The target's very first residue, its N-terminal methionine, lies right in the binding site, along with a lysine, an arginine and several aromatic and proline rings. The target is L-dopachrome isomerase from Gigasporaceae, possibly a single domain of it, and the binder is a nanobody. All structures and effects of changes here are computed, not measured.

Target sequence: MPSVEVKTNVKVPDKITFLQALTDKGAEILNKPKEYMQIILEDEVAMTFAGTSDPTFCVNIFSRNSFSNLSKNTEMSQEFSKFIEEKLCIPPNRGYFFLKDPGEHRCGWNNKTFP

Starting nanobody: QVQLQESGGGLVQAGGSLRLSCAASGGTSSILSVGWFRQAPGKEREFVAASLWNGGFTYYADSVRGRFTISRDNAKNTVYLEMNSLKPEDTAVYYCAADDFPNDDFDDPRYYDFWGQGTQVTVSS

Computed backbone of the complex, before any changes:
């Protein structure tokens, strides 16, 4: 059930292409079926980072049982950073990636929760 | 209700190959994912491989990656496990399991509600 939320203060002209590219890349990075991916993009958001409104991002990555290995977490952050820099031209030091495990019974789908 | 039947087990020499089959019947339109597990005598059941029922994603235990391949024949409602370069450590009863939930923790047997009876694979040294 991975869900990736991207907020940025830059404009993304072709939002559908961005969503599809992140679906493919996010599934690859997380090693999860792309059929189960959710991507949310909010562009042109009012944001600051380190006291300025220069280009920035905030990425929330929700994925069950994906983040227990700390060295893999670093690798995943690096891969997501490459995607953001390539697609949005924002350097890796201009935003945060949050790696979030919702935990057992805290993600719902089709009137049930994931165990 | 979904029913699963494994076949294709047997005795093989180390370095040899086998192909296991898992035939699904009864309500198969609800299946979203399928997995292979194995259990050696005196050991816990362990994950081997999994796939989406309709294809597109596969996931393997580290111990079998590069040697085993999971595949499907949707016309026959059958999932296969091709096992190559077999080792004595691969000796186990192999179980097929299925899930009607979008499970992305493929190595967790708690997500699989439907299980076959198992087929024995024995790899001689």
């Amino acid at each position: 059930m991975p869900s990736v939320e991207v907020k940025t203060n830059v404009k993304v002209p072709d939002k559908i292409t961005f969503l599809q590219a992140l679906t493919d890349k996010g599934a690859e990075i997380l090693n999860k079926p792309k059929e189960y991916m959710q991507i949310i993009l909010e562009d042109e958001v009012a944001m600051t980072f380190a006291g300025t409104s220069d280009p920035t991002f905030c990425v929330n990555i929700f994925s069950r049982n994906s983040f227990s290995n700390l060295s893999k977490n670093t690798e995943m952050s690096q891969e997501f950073s490459k995607f953001i820099e390539e697609k949005l031209c924002i350097p890796p030091n201009r935003g945060y990636f949050f790696l979030k495990d919702p935990g057992e019974h805290r993600c719902g789908w089709n009137n049930k929760t994931f165990p | 209700q979904v029913q699963l039947q494994e076949s294709g087990g047997g005795l093989v020499q180390a370095g040899g190959s086998l192909r296991l089959s898992c035939a699904a019947s009864g309500g198969t339109s609800s299946i979203l994912s399928v997995g292979w597990f194995r259990q050696a005598p005196g050991k816990e059941r362990e994950f081997v491989a999994a796939s989406l029922w309709n294809g597109g994603f596969t996931y393997y235990a580290d111990s079998v990656r590069g040697r085993f391949t999971i595949s499907r024949d949707n016309a026959k409602n059958t999932v296969y496990l091709e096992m190559n370069s077999l080792k004595p450590e691969d000796t186990a009863v192999y179980y097929c399991a299925a899930d009607d939930f979008p499970n992305d923790d493929f190595d967790d047997p708690r997500y699989y509600d439907f299980w076959g009876q198992g087929t024995q694979v024995t790899v001689s040294s």

Numbering runs sequentially along each chain, with no antibody scheme. Each trial modifies the baseline, meaning the best design so far.

Trial 1 is L32->N + G56->R. In CDR1, the binder's L32 grazes target Y36 and W109, while G56 in CDR2 just reaches target E35. If both changes are made, the binder is predicted to bind better, so they enter the baseline. Binder N32 hydrogen-bonds to Y36 and binder N54 to E35, although R56 itself only brushes E35. The new bonds may explain the gain, but neither change is tested alone.

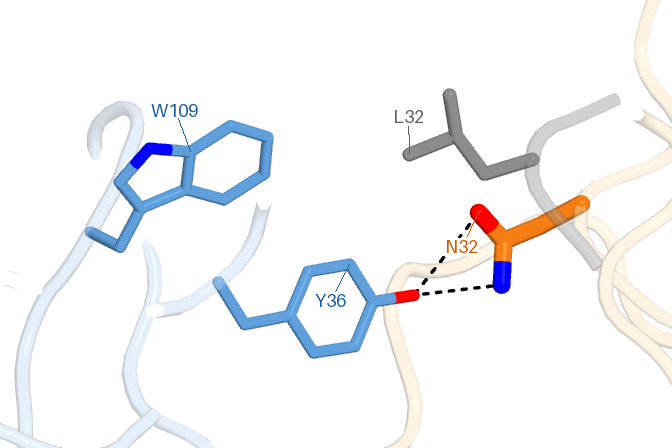
L32->N near target Y36 and W109, with the old side chain gray, the new one orange and target residues blue. Dashes in these pictures mark polar contacts in a single prediction; some don't hold up in repeat predictions, and the text doesn't count them.

Trial 2 is F101->G + D104->N, in CDR3. F101 rests on target K112 and F114. D104 forms salt bridges with target K32 and R64 and hydrogen-bonds to the backbone of M1. The variant shows far poorer predicted binding and is dropped. No reliable pose emerges, so the cause is uncertain: losing the ring, losing the charge or loosening the loop with glycine could each contribute.

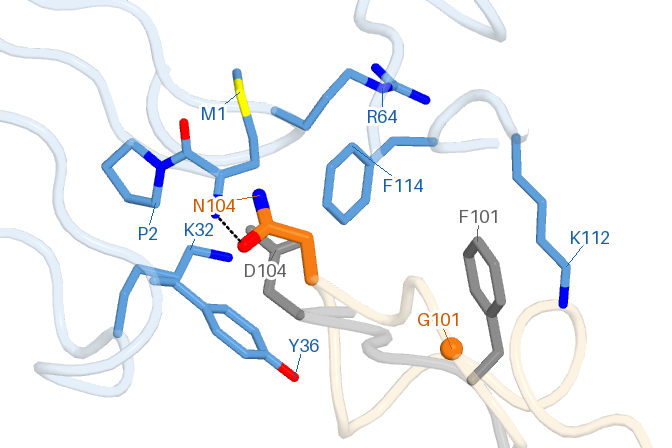
F101->G + D104->N among target M1, K32, R64, K112 and F114.

Trial 3 is F101->I + D105->V. F101 lies against target K112 and F114, while D105, also in CDR3, pairs with target R64 and hydrogen-bonds to N65. Flagging this pair as probably tighter than the baseline in the prediction, so it is kept. I101 meets target P115, and V105 sits against R64 and N65. Binder positions 104 and 105 both lose their salt bridges to R64, which suggests that nonpolar contact can serve well beside this arginine.

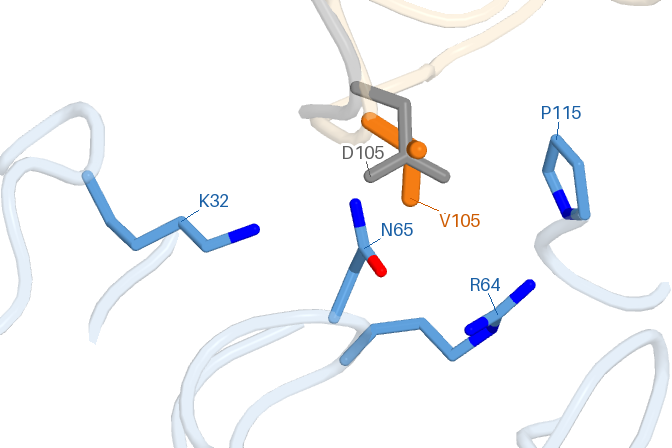
D105->V with target K32, R64, N65 and P115.

Trial 4 is F57->Y + D99->S + I101->S. F57 in CDR2 covers target N31, K32 and P33. In CDR3, D99 has no stable target contact and I101 touches target P115. With all three made, the binder is expected to bind about equally well, and the baseline stays. Y57 keeps the ring contacts and adds hydrogen bonds to N31, while S101 meets target W109. Losses elsewhere, including binder Y59's contact with N31, may offset these gains.

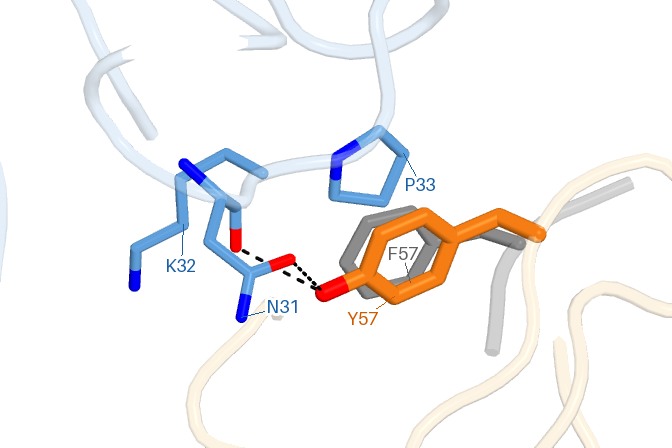
F57->Y beside target N31, K32 and P33.

Trial 5 is R56->Y, at the CDR2 arginine that skims target E35. This variant shows poorer computed binding, so R56 remains. Tyrosine makes the same marginal contact, leaving the result unexplained by contacts. Longer-range attraction between arginine and glutamate is one possibility.

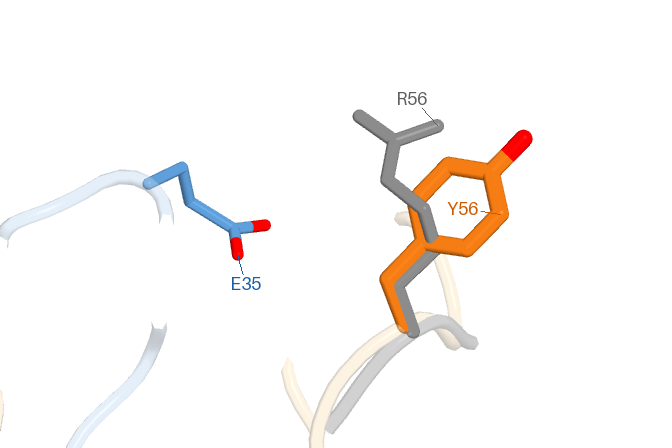
R56->Y near target E35.

Trial 6 is F57->W, enlarging the ring over target N31, K32 and P33. The prediction flags it as probably far looser than the baseline, and it is discarded. W57 still touches K32 and P33 but loses N31. Since tyrosine appears tolerated, this loop probably accommodates a single six-membered ring better than a broad indole.

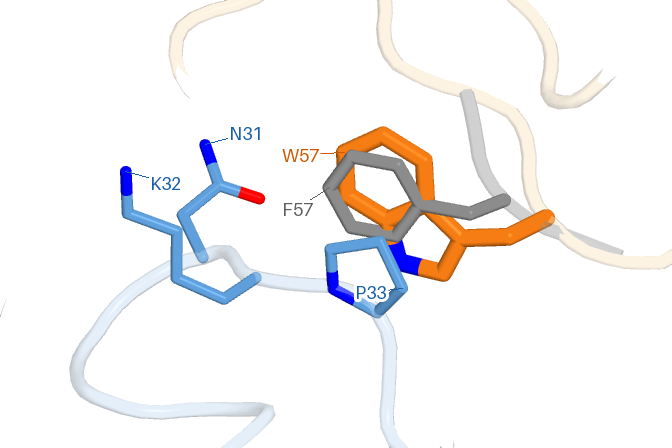
F57->W beside target N31, K32 and P33.

Trial 7 is L52->W + D107->H. L52 in CDR2 nestles against target P33 and E35, and D107 in CDR3 hardly reaches target N65. If these are made, the binder is predicted to bind far worse, so neither is kept. The complex cannot be placed with confidence. Crowding by tryptophan is plausible, though the histidine could also matter.

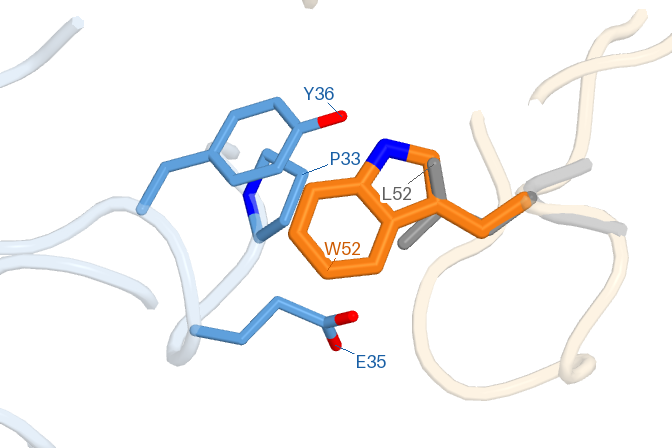
L52->W laid onto the earlier design's pose, with target P33, E35 and Y36.

Trial 8 is F106->D + Y111->M, in CDR3. F106 leans on target P33, while Y111 hydrogen-bonds to target R64 and E104 and touches P115. The variant shows much poorer modelled binding and is set aside. D106 gains salt bridges to target K32 and R64 but leaves P33. M111 touches R64 and P115 without the hydrogen bonds. Apparently the new charge pairs cannot repay what is lost with the two aromatics.

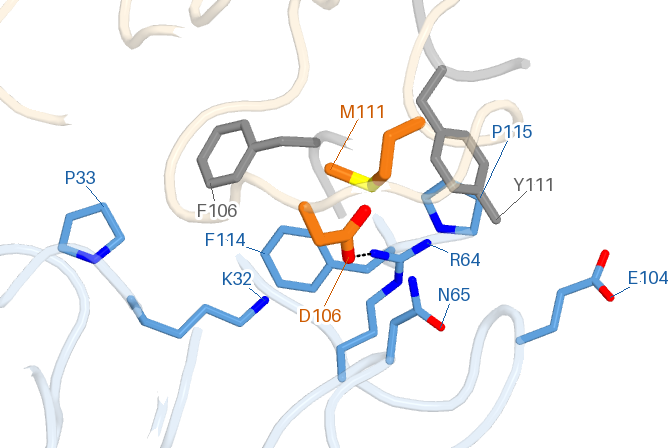
F106->D + Y111->M among target K32, P33, R64, E104 and P115.

Trial 9 is D104->E + V105->I, adding one carbon to each. Binder D104 contacts target M1, K32 and Y36, and V105 contacts target R64 and N65. Flagging this one as probably looser in the computation, so the baseline holds. The glutamate keeps the aspartate's partners and adds R64, but I105 loses N65. Binder I101 and P102 also come away from target P115 and F114, suggesting that the extra bulk shifts CDR3.

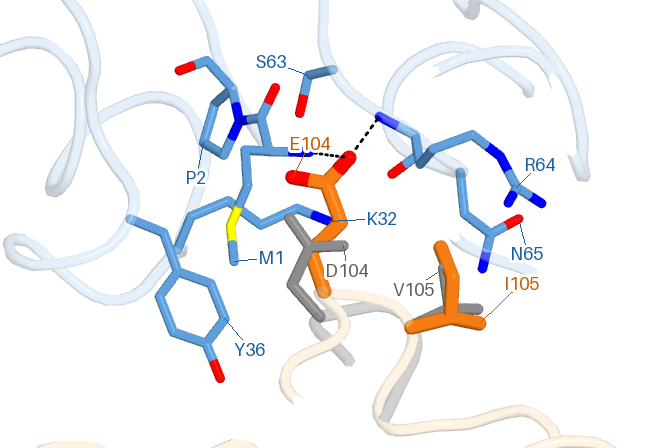
D104->E + V105->I with target M1, K32, Y36, R64 and N65.

Trial 10 is N103->F, at a CDR3 residue that only grazes target Y36, F114 and P115. With this change, the binder is expected to bind better, and F103 joins the baseline. The ring contacts target M1, R64, F114 and P115. It probably buries nonpolar surface that the small, polar asparagine leaves unused.

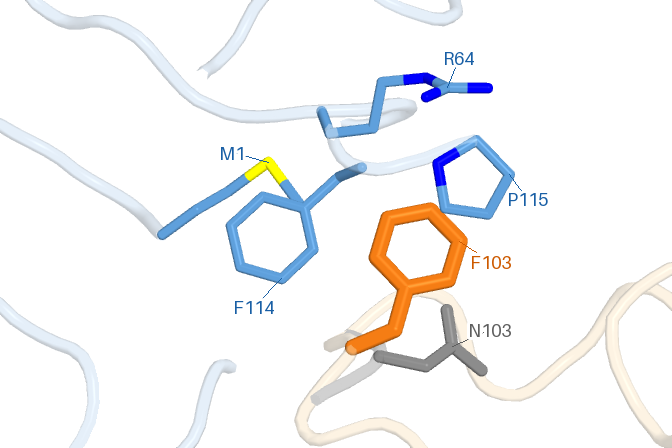
N103->F among target M1, R64, F114 and P115.

Trial 11 is V105->D, restoring the starting residue where valine touches target R64 and N65. The variant shows poorer predicted binding, so valine stays. D105 forms salt bridges with target K32 and R64 and a hydrogen bond to N65, yet binder F103 loses target M1 and F114. This single change shows that valine is favored over aspartate here. Stripping water from a second carboxylate beside binder D104 may cost more than the bridges return.

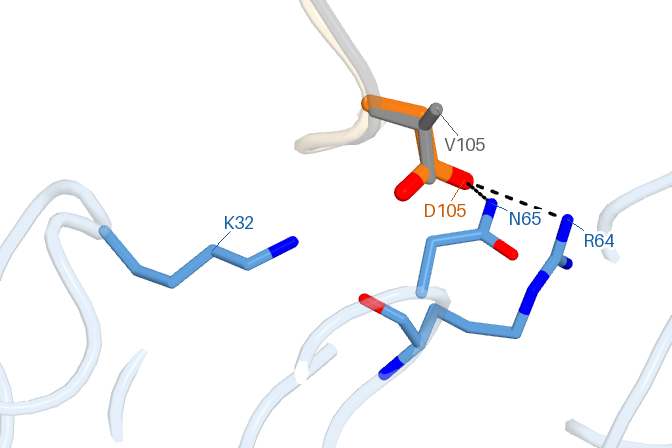
V105->D with target K32, R64 and N65.

Trial 12 is V105->S + R110->H. V105 lies against target R64 and N65, and R110, further along CDR3, forms a salt bridge with target E104. The prediction flags the pair as probably much looser than the baseline, and both are dropped. S105 hydrogen-bonds to N65 but loses the packing, and H110 finds no lasting partner. Either loss could be responsible.

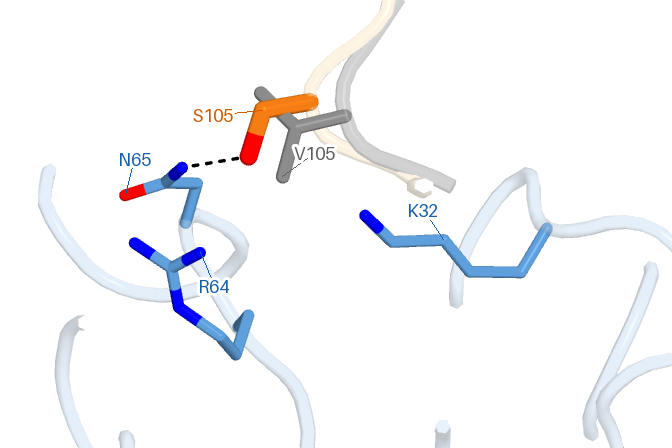
V105->S with target K32, R64 and N65.

Trial 13 is F103->L + R110->K. F103 spans target M1, R64, F114 and P115, while R110 pairs with target E104. If both are made, the binder is predicted to bind far worse, leaving the baseline as it is. K110 keeps the salt bridge, but L103 offers only a backbone hydrogen bond to target Y36, and binder D104 loses its bridge to target K32. A rearranged loop seems likely, though neither change is isolated.

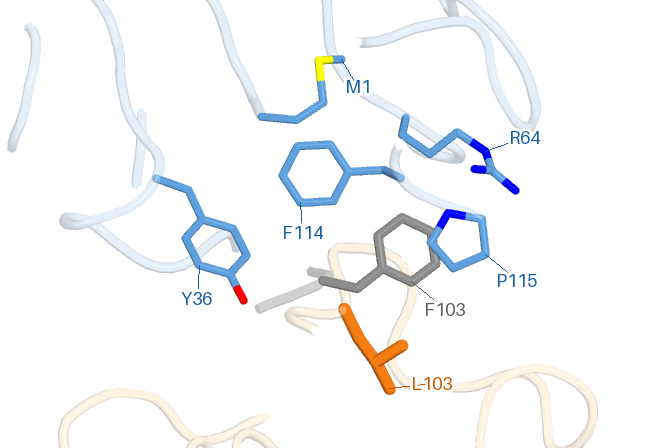
F103->L among target M1, Y36, R64, F114 and P115.

Trial 14 is F103->I, replacing the same ring against target M1, R64, F114 and P115. The variant shows essentially unchanged computed binding, and F103 is retained. Isoleucine keeps only M1 and P115, which hints that reaching those two matters more than being aromatic.

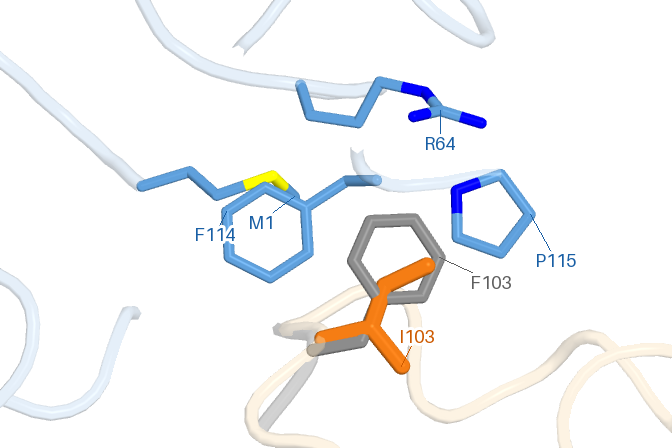
F103->I among target M1, R64, F114 and P115.

Trial 15 is L52->F, where the CDR2 leucine now touches target P33. Flagging it as probably far looser than the baseline in the prediction, so it is not adopted. As with tryptophan, no trustworthy pose appears. This time the change stands alone, suggesting that the space is too tight for an aromatic ring.

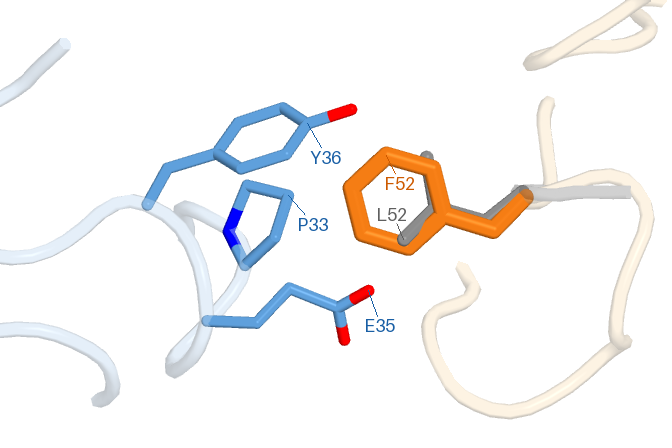
L52->F laid onto the earlier design's pose, with target P33, E35 and Y36.

Trial 16 is L52->I + D99->I + D113->A. L52 rests on target P33, and neither CDR3 aspartate holds a target contact. With these made, the binder is expected to bind better, and all three are kept. I52 reaches target P33, E35 and Y36. I99 and A113 still lack steady contacts, but binder I101 gains target W109 and binder P102 gains F114, while binder N32 loses its bond to Y36. A closer fit at 52 or an indirect effect on CDR3 could explain the gain.

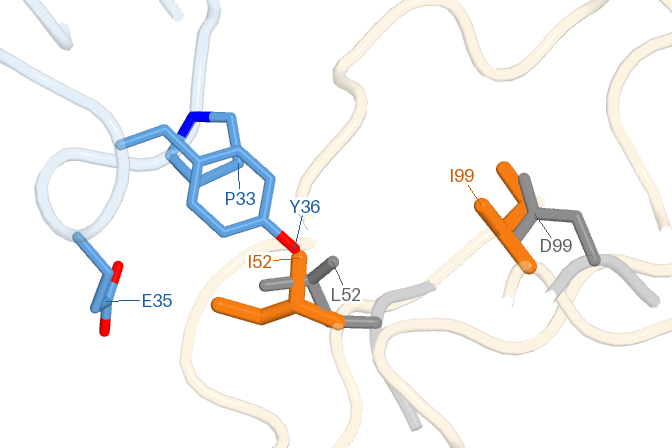
L52->I + D99->I with target P33, E35 and Y36.

That design is the best overall, with a confidently modelled interface and far better predicted binding than the start. It carries L32->N + L52->I + G56->R + D99->I + F101->I + N103->F + D105->V + D113->A.

Final nanobody: QVQLQESGGGLVQAGGSLRLSCAASGGTSSINSVGWFRQAPGKEREFVAASIWNGRFTYYADSVRGRFTISRDNAKNTVYLEMNSLKPEDTAVYYCAAIDIPFDVFDDPRYYAFWGQGTQVTVSS

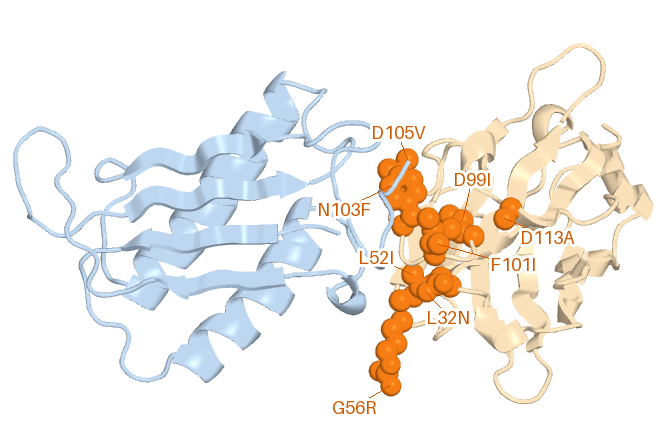
The whole final complex, with the target pale blue, the binder pale orange and side chains that differ from the start as orange spheres.

Against this target, the predictions favor well-fitted nonpolar side chains around a few polar anchors. In the binder's CDR2, that means a branched aliphatic residue at 52 against target P33, phenylalanine or perhaps tyrosine at 57 over target N31 to P33, and N54 and R56 near target E35.

In CDR3, they favor I101 and P102 against target W109 and F114, phenylalanine or isoleucine at 103 reaching target M1 and P115, and valine at 105 beside target R64 and N65. Binder D104 on target M1 and K32, F106 on target P33, R110 on target E104 and Y111 on target R64 look worth keeping, though each is changed only in combination.

The predictions argue against aromatics at binder position 52, tyrosine at 56, tryptophan at 57, and trading nonpolar contact for extra acids near target K32 and R64, even when the salt bridges form.